# Substitutions in a nanobody directed at Rpo11

The nanobody covers a largely hydrophobic surface of DNA-directed RNA polymerase subunit Rpo11, formed by two helices and the adjacent strands and loops. Every structure and effect reported here comes from a computed model of the interface, not from measurement.

Target sequence: MPVRLLANDGVELKLRIVGEGTSTLQLFRSRLNDHPDVEYANFFIGHPDLDDPELYLRVKKGKNASKVMSELCDSIIGDFSALKI

Starting binder: EVQLVESGGGLVKPGGSLRLSCAASGFTSLVLYMAWFRQAPGKEREFVSAIDFVGITKYADSVKGRFTISRDNAKNSLYLQMNSLRAEDTAVYYCAAVTLSSAGRTGLSAVDYWGQGTLVTVSS

Co-folded model of the target and the binder:
């Protein structure tokens, strides 16, 4: 499923998420807005039949939006790496 | 139906390079990670590298600095550039996908979909 980066300046991140429904976007918005480094997160859907959803994230100054999003992914699925010694 | 098809494996001398590709299709939900795993004869399948949907990458310590994972969202393709290959890199390399269905699972159990693998042999 394609995810397209629309904007990323380190503090703001805007993604287009092709083919994803609102329940996933609501989960992401809720989890991101609970994150201590996040100032604001939301998603936007123009016309549901014509437009793909867009996810917007802004983090606090000095933090990295992509890293916060990656931490969200890690928290949803846990560590899937092979055991390391 | 989800399909992951690896290609690009082959025989290469130590110090050489190889680029693996994985063509992905049929996903109906958000893929959180695309990844490469490998399995050498007589060993457990092990993590090599992953890239999440925002482009953040992870590498096993044994391949850091030599392997580079990347993807092409327009083509739904995952790549692994392997440089400075060593005999211990000899393995079957598997493309893997981790979706929201994996929530709470770890290790190999977190992988929802596996490709059939492509053989890489590094030998003098």
């Amino acid at each position: 499923m394609p995810v397209r980066l629309l904007a990323n300046d380190g503090v703001e991140l805007k993604l287009r998420i092709v083919g994803e429904g609102t329940s996933t976007l609501q989960l992401f918005r809720s989890r991101l807005n609970d994150h201590p480094d996040v100032e604001y997160a939301n998603f936007f859907i123009g016309h549901p039949d014509l437009d793909d959803p867009e996810l917007y994230l802004r983090v606090k100054k000095g933090k990295n939006a992509s890293k916060v999003m990656s931490e969200l992914c890690d928290s949803i699925i846990g560590d899937f790496s092979a055991l390391k010694i | 139906e989800v399909q992951l098809v690896e290609s690009g494996g082959g025989l290469v001398k130590p110090g050489g390079s190889l680029r693996l590709s994985c063509a992905a299709s049929g996903f109906t939900s958000l893929v959180l990670y695309m990844a490469w795993f490998r399995q050498a004869p007589g060993k457990e399948r092990e993590f090599v590298s992953a890239i999440d949907f925002v482009g953040i990458t992870k590498y096993a310590d044994s391949v850091k600095g030599r392997f580079t994972i990347s993807r092409d969202n327009a083509k739904n393709s995952l790549y692994l550039q392997m440089n400075s290959l060593r005999a211990e890199d000899t393995a079957v390399y598997y493309c893997a996908a981790v979706t929201l269905s994996s929530a709470g699972r770890t290790g190999l159990s977190a992988v929802d979909y596996w490709g059939q693998g492509t053989l890489v042999t590094v030998s003098s």

Numbering is sequential along each chain and follows no antibody scheme. In the starting model, binder Y33, F37, F47, A50, V98 and A110 surround target F80. CDR2 lies against the target helix bearing S66, M69, S70 and C73, while binder Y33 and K58 make polar contacts with target D74. Each trial alters the best design so far, called the template.

## Trial 1: S29D and L30I

In CDR1, S29 only grazes target M1 and E20, while L30 rests against target E20 and F28 and makes a backbone hydrogen bond to E20. The predicted call on S29D with L30I is worse, and the template stands. No reliable pose emerges. Repulsion between the aspartate and target E20, or a poor fit of the β-branched isoleucine, may be responsible.

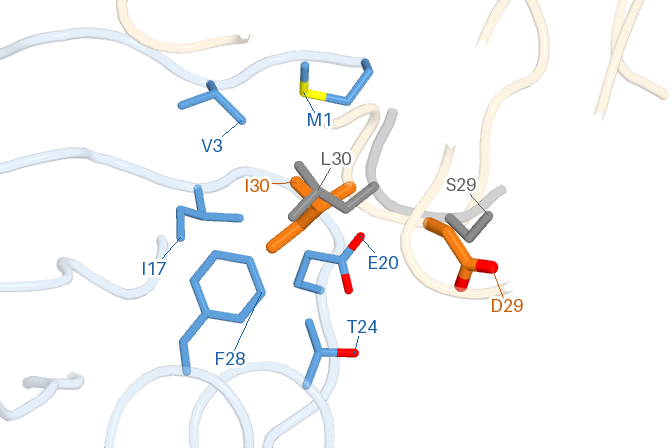
S29D and L30I near target M1, E20 and F28, with old side chains gray, new ones orange and target residues blue. These views use one predicted model apiece and draw its polar contacts as dashes; some don't hold up in repeat predictions, and the text doesn't count them.

## Trial 2: G107N

G107 in CDR3 brushes target D79 and F80. Once G107N is made, the predicted interaction is about that of the template, which is kept. The asparagine lightly meets target S75 and I76. Gains elsewhere, including packing on target I85, may offset lost contacts with target S66 and the I76 backbone.

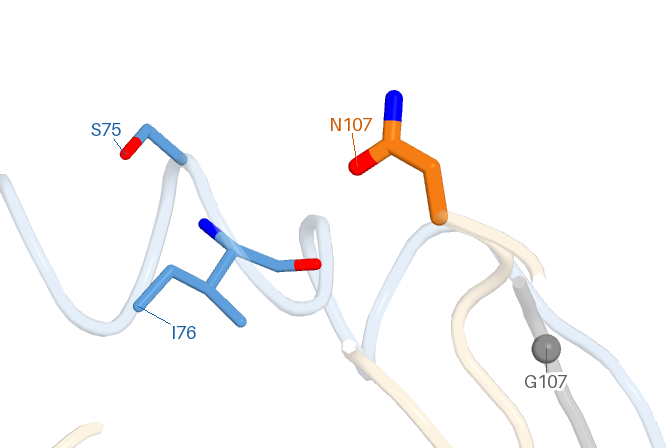
G107N beside target S75 and I76, with the old binder laid onto the new pose.

## Trial 3: L32G and Y33S

In CDR1, L32 contacts target I76, and Y33 lies against target C73, I77 and F80 while hydrogen-bonding to D74. With L32G and Y33S applied, predicted binding is greatly reduced, and both are discarded. The variant has no dependable pose. Trimming two large side chains probably removes central packing, though their separate costs are unknown.

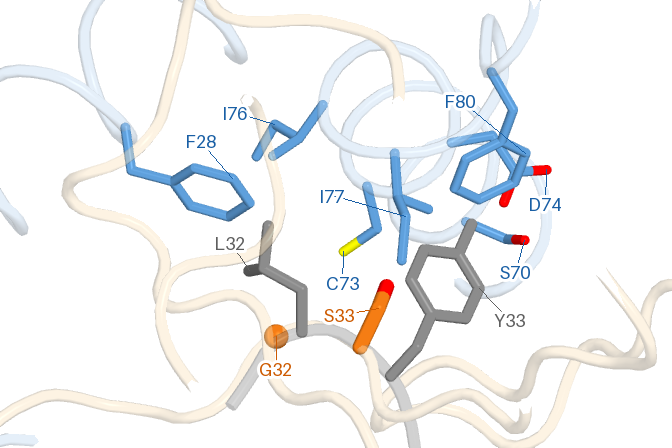
L32G and Y33S with target C73, D74, I76, I77 and F80.

## Trial 4: V98M

V98 in CDR3 touches target I77 and F80. The predicted call on V98M is better, and it enters the template. Methionine keeps both partners, while binder L32 gains target C73 and binder Y33 loses target I77. The longer, flexible side chain probably fills this hydrophobic space more completely.

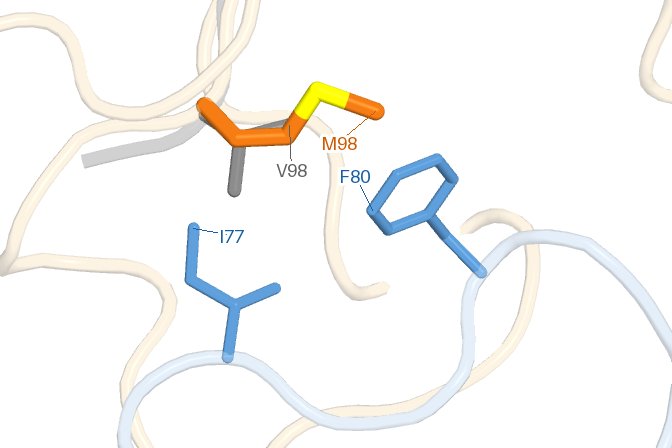
V98M beside target I77 and F80.

## Trial 5: L100M

L100 in CDR3 sits against target T24 and I76. Once L100M is made, the modelled interaction is strengthened, and the substitution is carried forward. Methionine retains both contacts and also reaches target F28. Its unbranched chain and polarizable sulfur plausibly suit that aromatic ring.

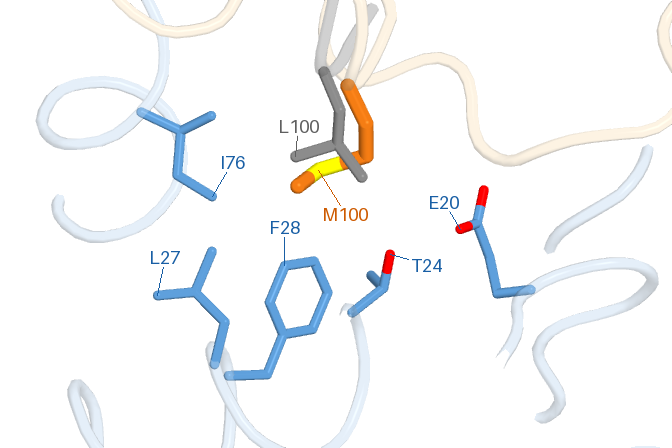
L100M among target T24, F28 and I76.

## Trial 6: D52N and G55D

In CDR2, D52 touches and hydrogen-bonds to target S70, whereas G55 has no consistent partner. With D52N and G55D applied, binding is expected to be enhanced, and both join the template. N52 keeps the hydrogen bond, and D55 makes no stable contact. Binder N73 gains a hydrogen bond to the target V3 backbone, while binder Y33 loses target C73. Moving the negative charge out of the contact surface may lower the cost of shedding water, but neither substitution is tested alone.

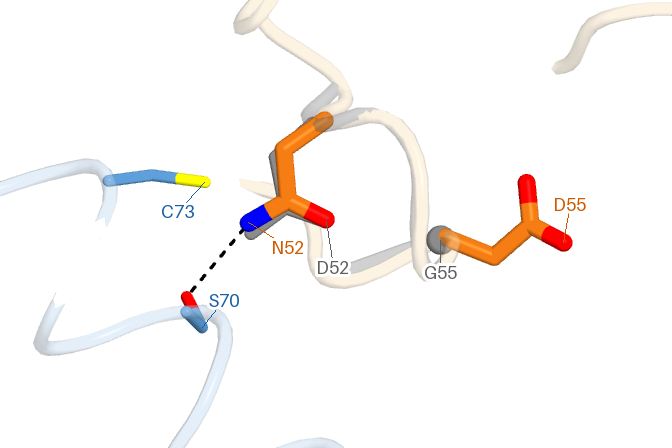
D52N and G55D with target S70 and C73.

## Trial 7: F27W, L30M and G104Y

In CDR1, F27 has no regular contact, and L30 meets target V3, E20 and F28. G104 in CDR3 shares a backbone hydrogen bond with target I76. The predicted call on F27W, L30M and G104Y together is better, and the template takes all three.

W27 covers target M1 and P2, and M30 adds target I17 to the leucine's contacts. Y104 has no lasting partner, and binder residues 104 to 107 release target I76, G78 and D79. Binder R45 gains packing and a backbone hydrogen bond with target I85, and binder K58 reaches target F80. The added packing may outweigh the CDR3 losses, although the credit cannot be divided.

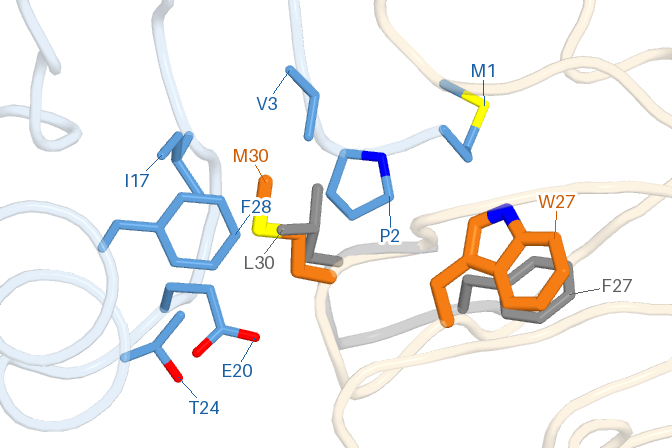
F27W and L30M near target M1, P2, V3, I17, E20 and F28.

## Trial 8: M100S and V111M

In CDR3, M100 contacts target T24, F28 and I76, while V111 skims target L83. Once M100S and V111M are made, the predicted interaction is severely undermined, and the template is unchanged. S100 hydrogen-bonds to target E20 and M111 meets target F80, but framework contacts with target S81 and K84 disappear. Losing the hydrophobic packing of M100 is a likely cause, though it is not isolated.

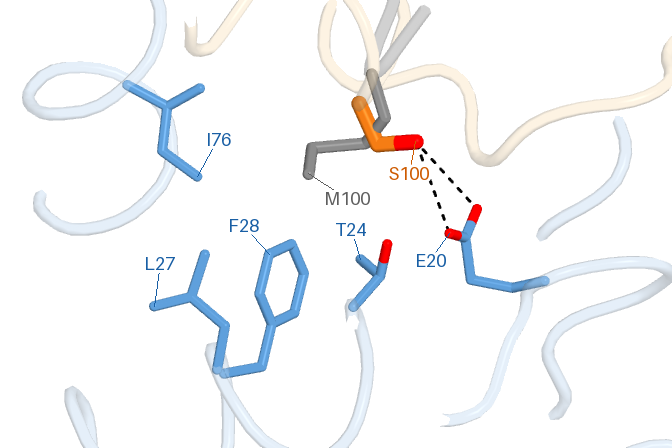
M100S with target E20, T24, F28 and I76.

## Trial 9: Y104D

Y104 in CDR3 has no persistent contact with the target. With Y104D applied, predicted binding is roughly maintained, and the template keeps its tyrosine. The aspartate also finds no partner, suggesting that this side chain contributes little.

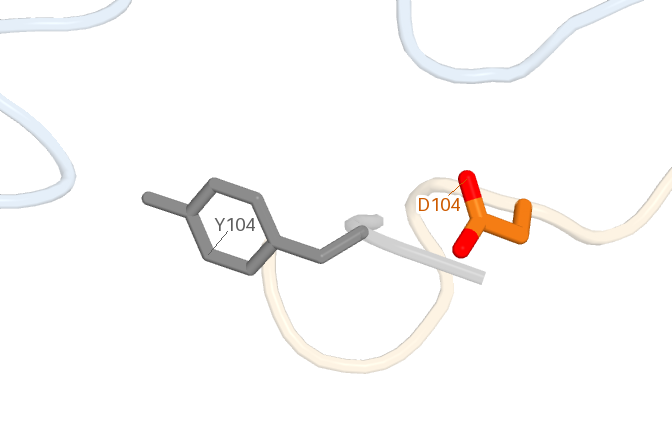
Y104D with the old binder laid onto the new pose and no target residue close enough to draw.

## Trial 10: K58F

K58 in CDR2 forms a salt bridge with target D74 and leans on F80. The predicted call on K58F is far worse, and lysine stays. Phenylalanine touches target F80 and K84 but cannot pair with the acid, and binder E44 and R45 lose target K84 and I85. New contacts from binder Y33 and F47 apparently cannot make up for these losses.

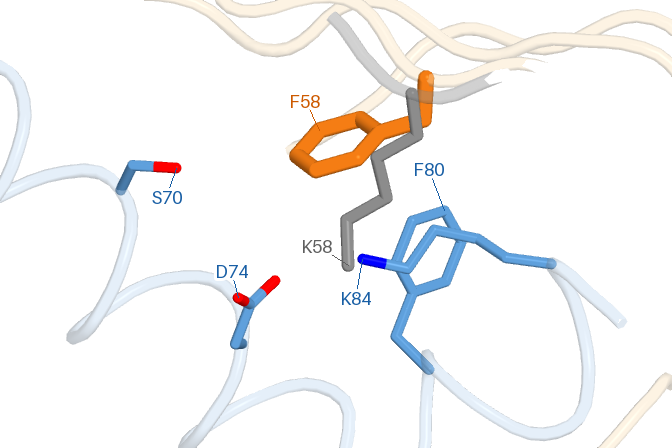
K58F near target D74, F80 and K84.

## Trial 11: L32I

L32 in CDR1 lies on target C73, I76 and I77. Once L32I is made, the computed interaction is essentially preserved, and the template stands. Isoleucine keeps target C73 and I77 but not I76, so a similar hydrophobic volume seems sufficient.

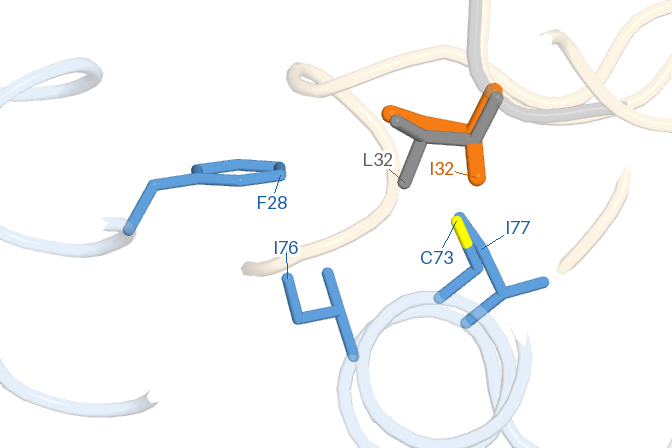
L32I beside target C73, I76 and I77.

## Trial 12: A50N

A50 in CDR2 abuts target F80. With A50N applied, predicted binding is sharply reduced, and alanine is retained. Asparagine still touches F80, but its neighbours rearrange: binder F37 shifts from target L83 to F80, and binder K58 leaves F80 and gains a salt bridge to target D79. A larger, polar amide probably fits poorly in the hydrophobic pocket around the ring.

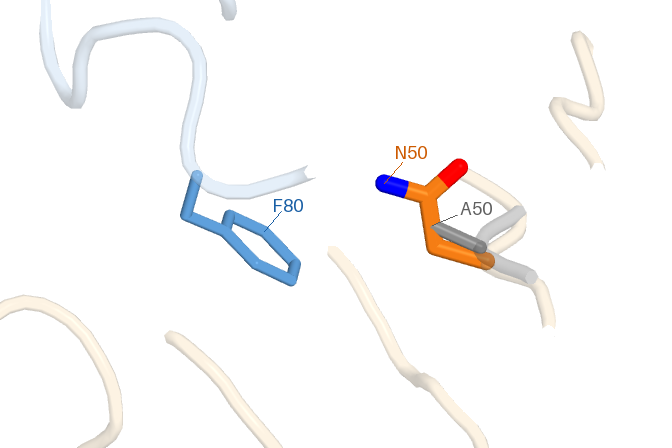
A50N next to target F80.

## Trial 13: V54Y

V54 in CDR2 nestles among target L13, S66 and M69. The predicted call on V54Y is far worse, and it is dropped. The pose is too uncertain for contacts to explain this, but tyrosine may be too bulky for the space.

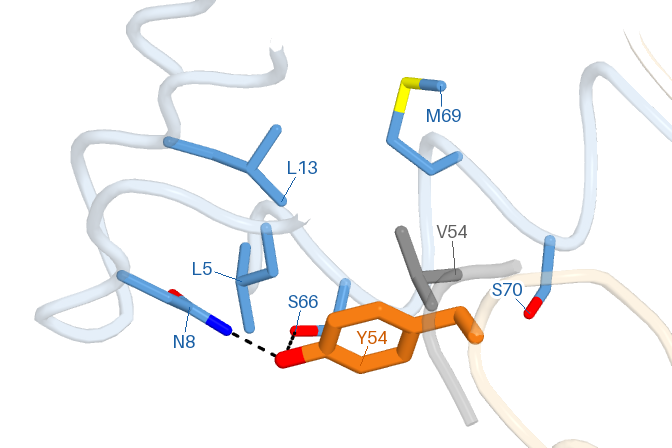
V54Y among target L13, S66, M69 and S70.

## Trial 14: K58R and Y104G

Binder K58 pairs with target D74 and touches F80, while binder Y104 has no settled contact. Once K58R and Y104G are made, the predicted interaction is undermined, and neither is kept. Arginine forms salt bridges with target D74 and D79 but leaves F80. G104 recovers its backbone hydrogen bond to target I76, and binder W27 loses target M1. The lost packing may matter more than the added polar bonds, though either substitution could be responsible.

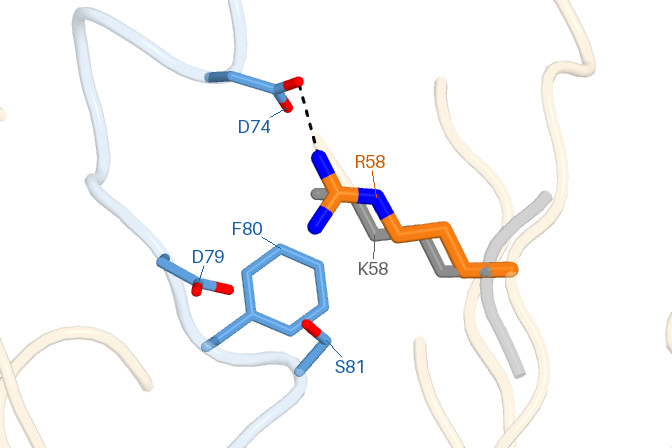
K58R with target D74, D79 and F80.

## Trial 15: V31F and V54K

V31 in CDR1 touches target P2, and V54 in CDR2 contacts target L13, S66 and M69. With V31F and V54K applied, binding is expected to be greatly reduced, so the template is kept. No trustworthy pose results. A long, charged lysine plausibly suits the valine site no better than tyrosine does, but V31F may contribute.

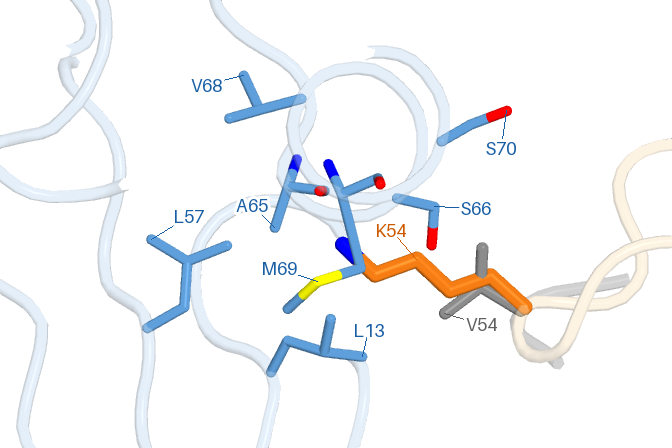
V54K near target L13, S66 and M69, with the variant laid onto the earlier design's pose.

## Trial 16: F53I

F53 in CDR2 packs against target V3, L15, M69 and C73. The predicted call on F53I is worse, and phenylalanine remains. Isoleucine keeps the other partners but loses target L15, suggesting that the ring's reach is needed to fill the space between helix and strand.

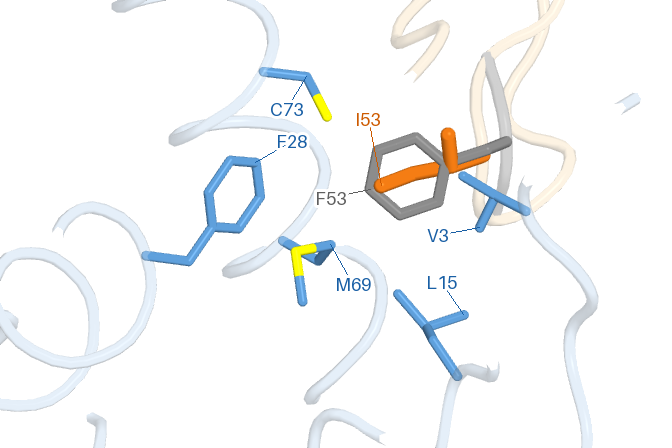
F53I among target V3, L15, M69 and C73.

## Trial 17: V54Q, M100W and A103F

Binder V54 meets target L13, S66 and M69. In CDR3, M100 meets target T24, F28 and I76, and A103 has no regular partner. Once V54Q, M100W and A103F are made, the modelled interaction is severely undermined, and all are discarded. The binder cannot be placed with confidence. Polarity at position 54 or crowding at 100 could explain the result, but the effects are inseparable.

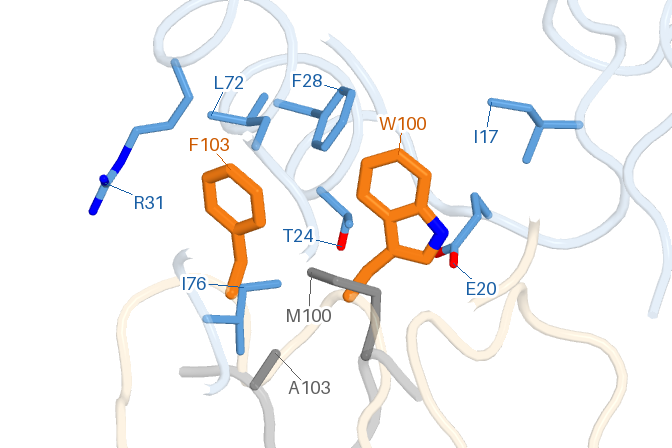
M100W and A103F with target T24, F28, R31 and I76.

## Trial 18: Y33H

Y33 in CDR1 hydrogen-bonds to target D74 and rests on I77 and F80. With Y33H applied, predicted binding is much reduced, and tyrosine stays. Histidine contacts target C73, I77 and F80 but lacks the bond to D74, and binder K58 loses target F80. The shorter ring probably cannot replace the tyrosine hydroxyl, and new hydrogen bonds from binder Y104 to target R31 and I76 do not compensate.

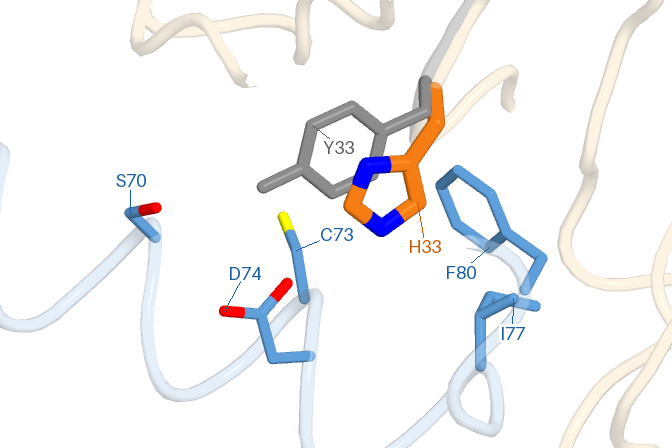
Y33H beside target C73, D74, I77 and F80.

## The final design

The best design is the template from trial 7, carrying F27W, L30M, D52N, G55D, V98M, L100M and G104Y. It is predicted to bind far better than the starting design, and its interface is modelled with confidence.

Final binder: EVQLVESGGGLVKPGGSLRLSCAASGWTSMVLYMAWFRQAPGKEREFVSAINFVDITKYADSVKGRFTISRDNAKNSLYLQMNSLRAEDTAVYYCAAMTMSSAYRTGLSAVDYWGQGTLVTVSS

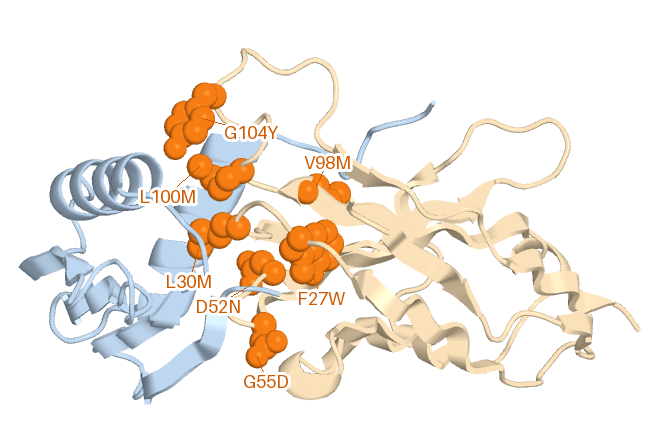
The whole final complex, with the target pale blue, the binder pale orange and side chains that differ from the start as orange spheres.

## What Rpo11 wants from a binder

The predictions favor a close hydrophobic enclosure of target F80, built from binder Y33, F47, a small A50, the aliphatic part of K58, and M98. Beside it, they favor keeping both the Y33 hydrogen bond and the K58 salt bridge to target D74. In CDR2, the preferred side chains are an aromatic at 53 that reaches target L15, a compact hydrophobe at 54, and a hydrogen-bonding partner for target S70 at 52.

Flexible hydrophobic reach is also favored. Methionine improves predicted binding individually at binder positions 98 and 100, while M30 and W27 extend the packing as part of a combined change. Binder position 32 tolerates isoleucine, and positions 104 and 107 appear permissive.

The predictions argue against a larger polar residue at binder position 50, bulky or polar residues at 54, smaller side chains at 33 and 53, and phenylalanine at 58. Arginine at 58 and serine or tryptophan at 100 are also suspect, although they appear only in combinations. Extra polar contacts at the rim do not seem to repay losses at these central positions.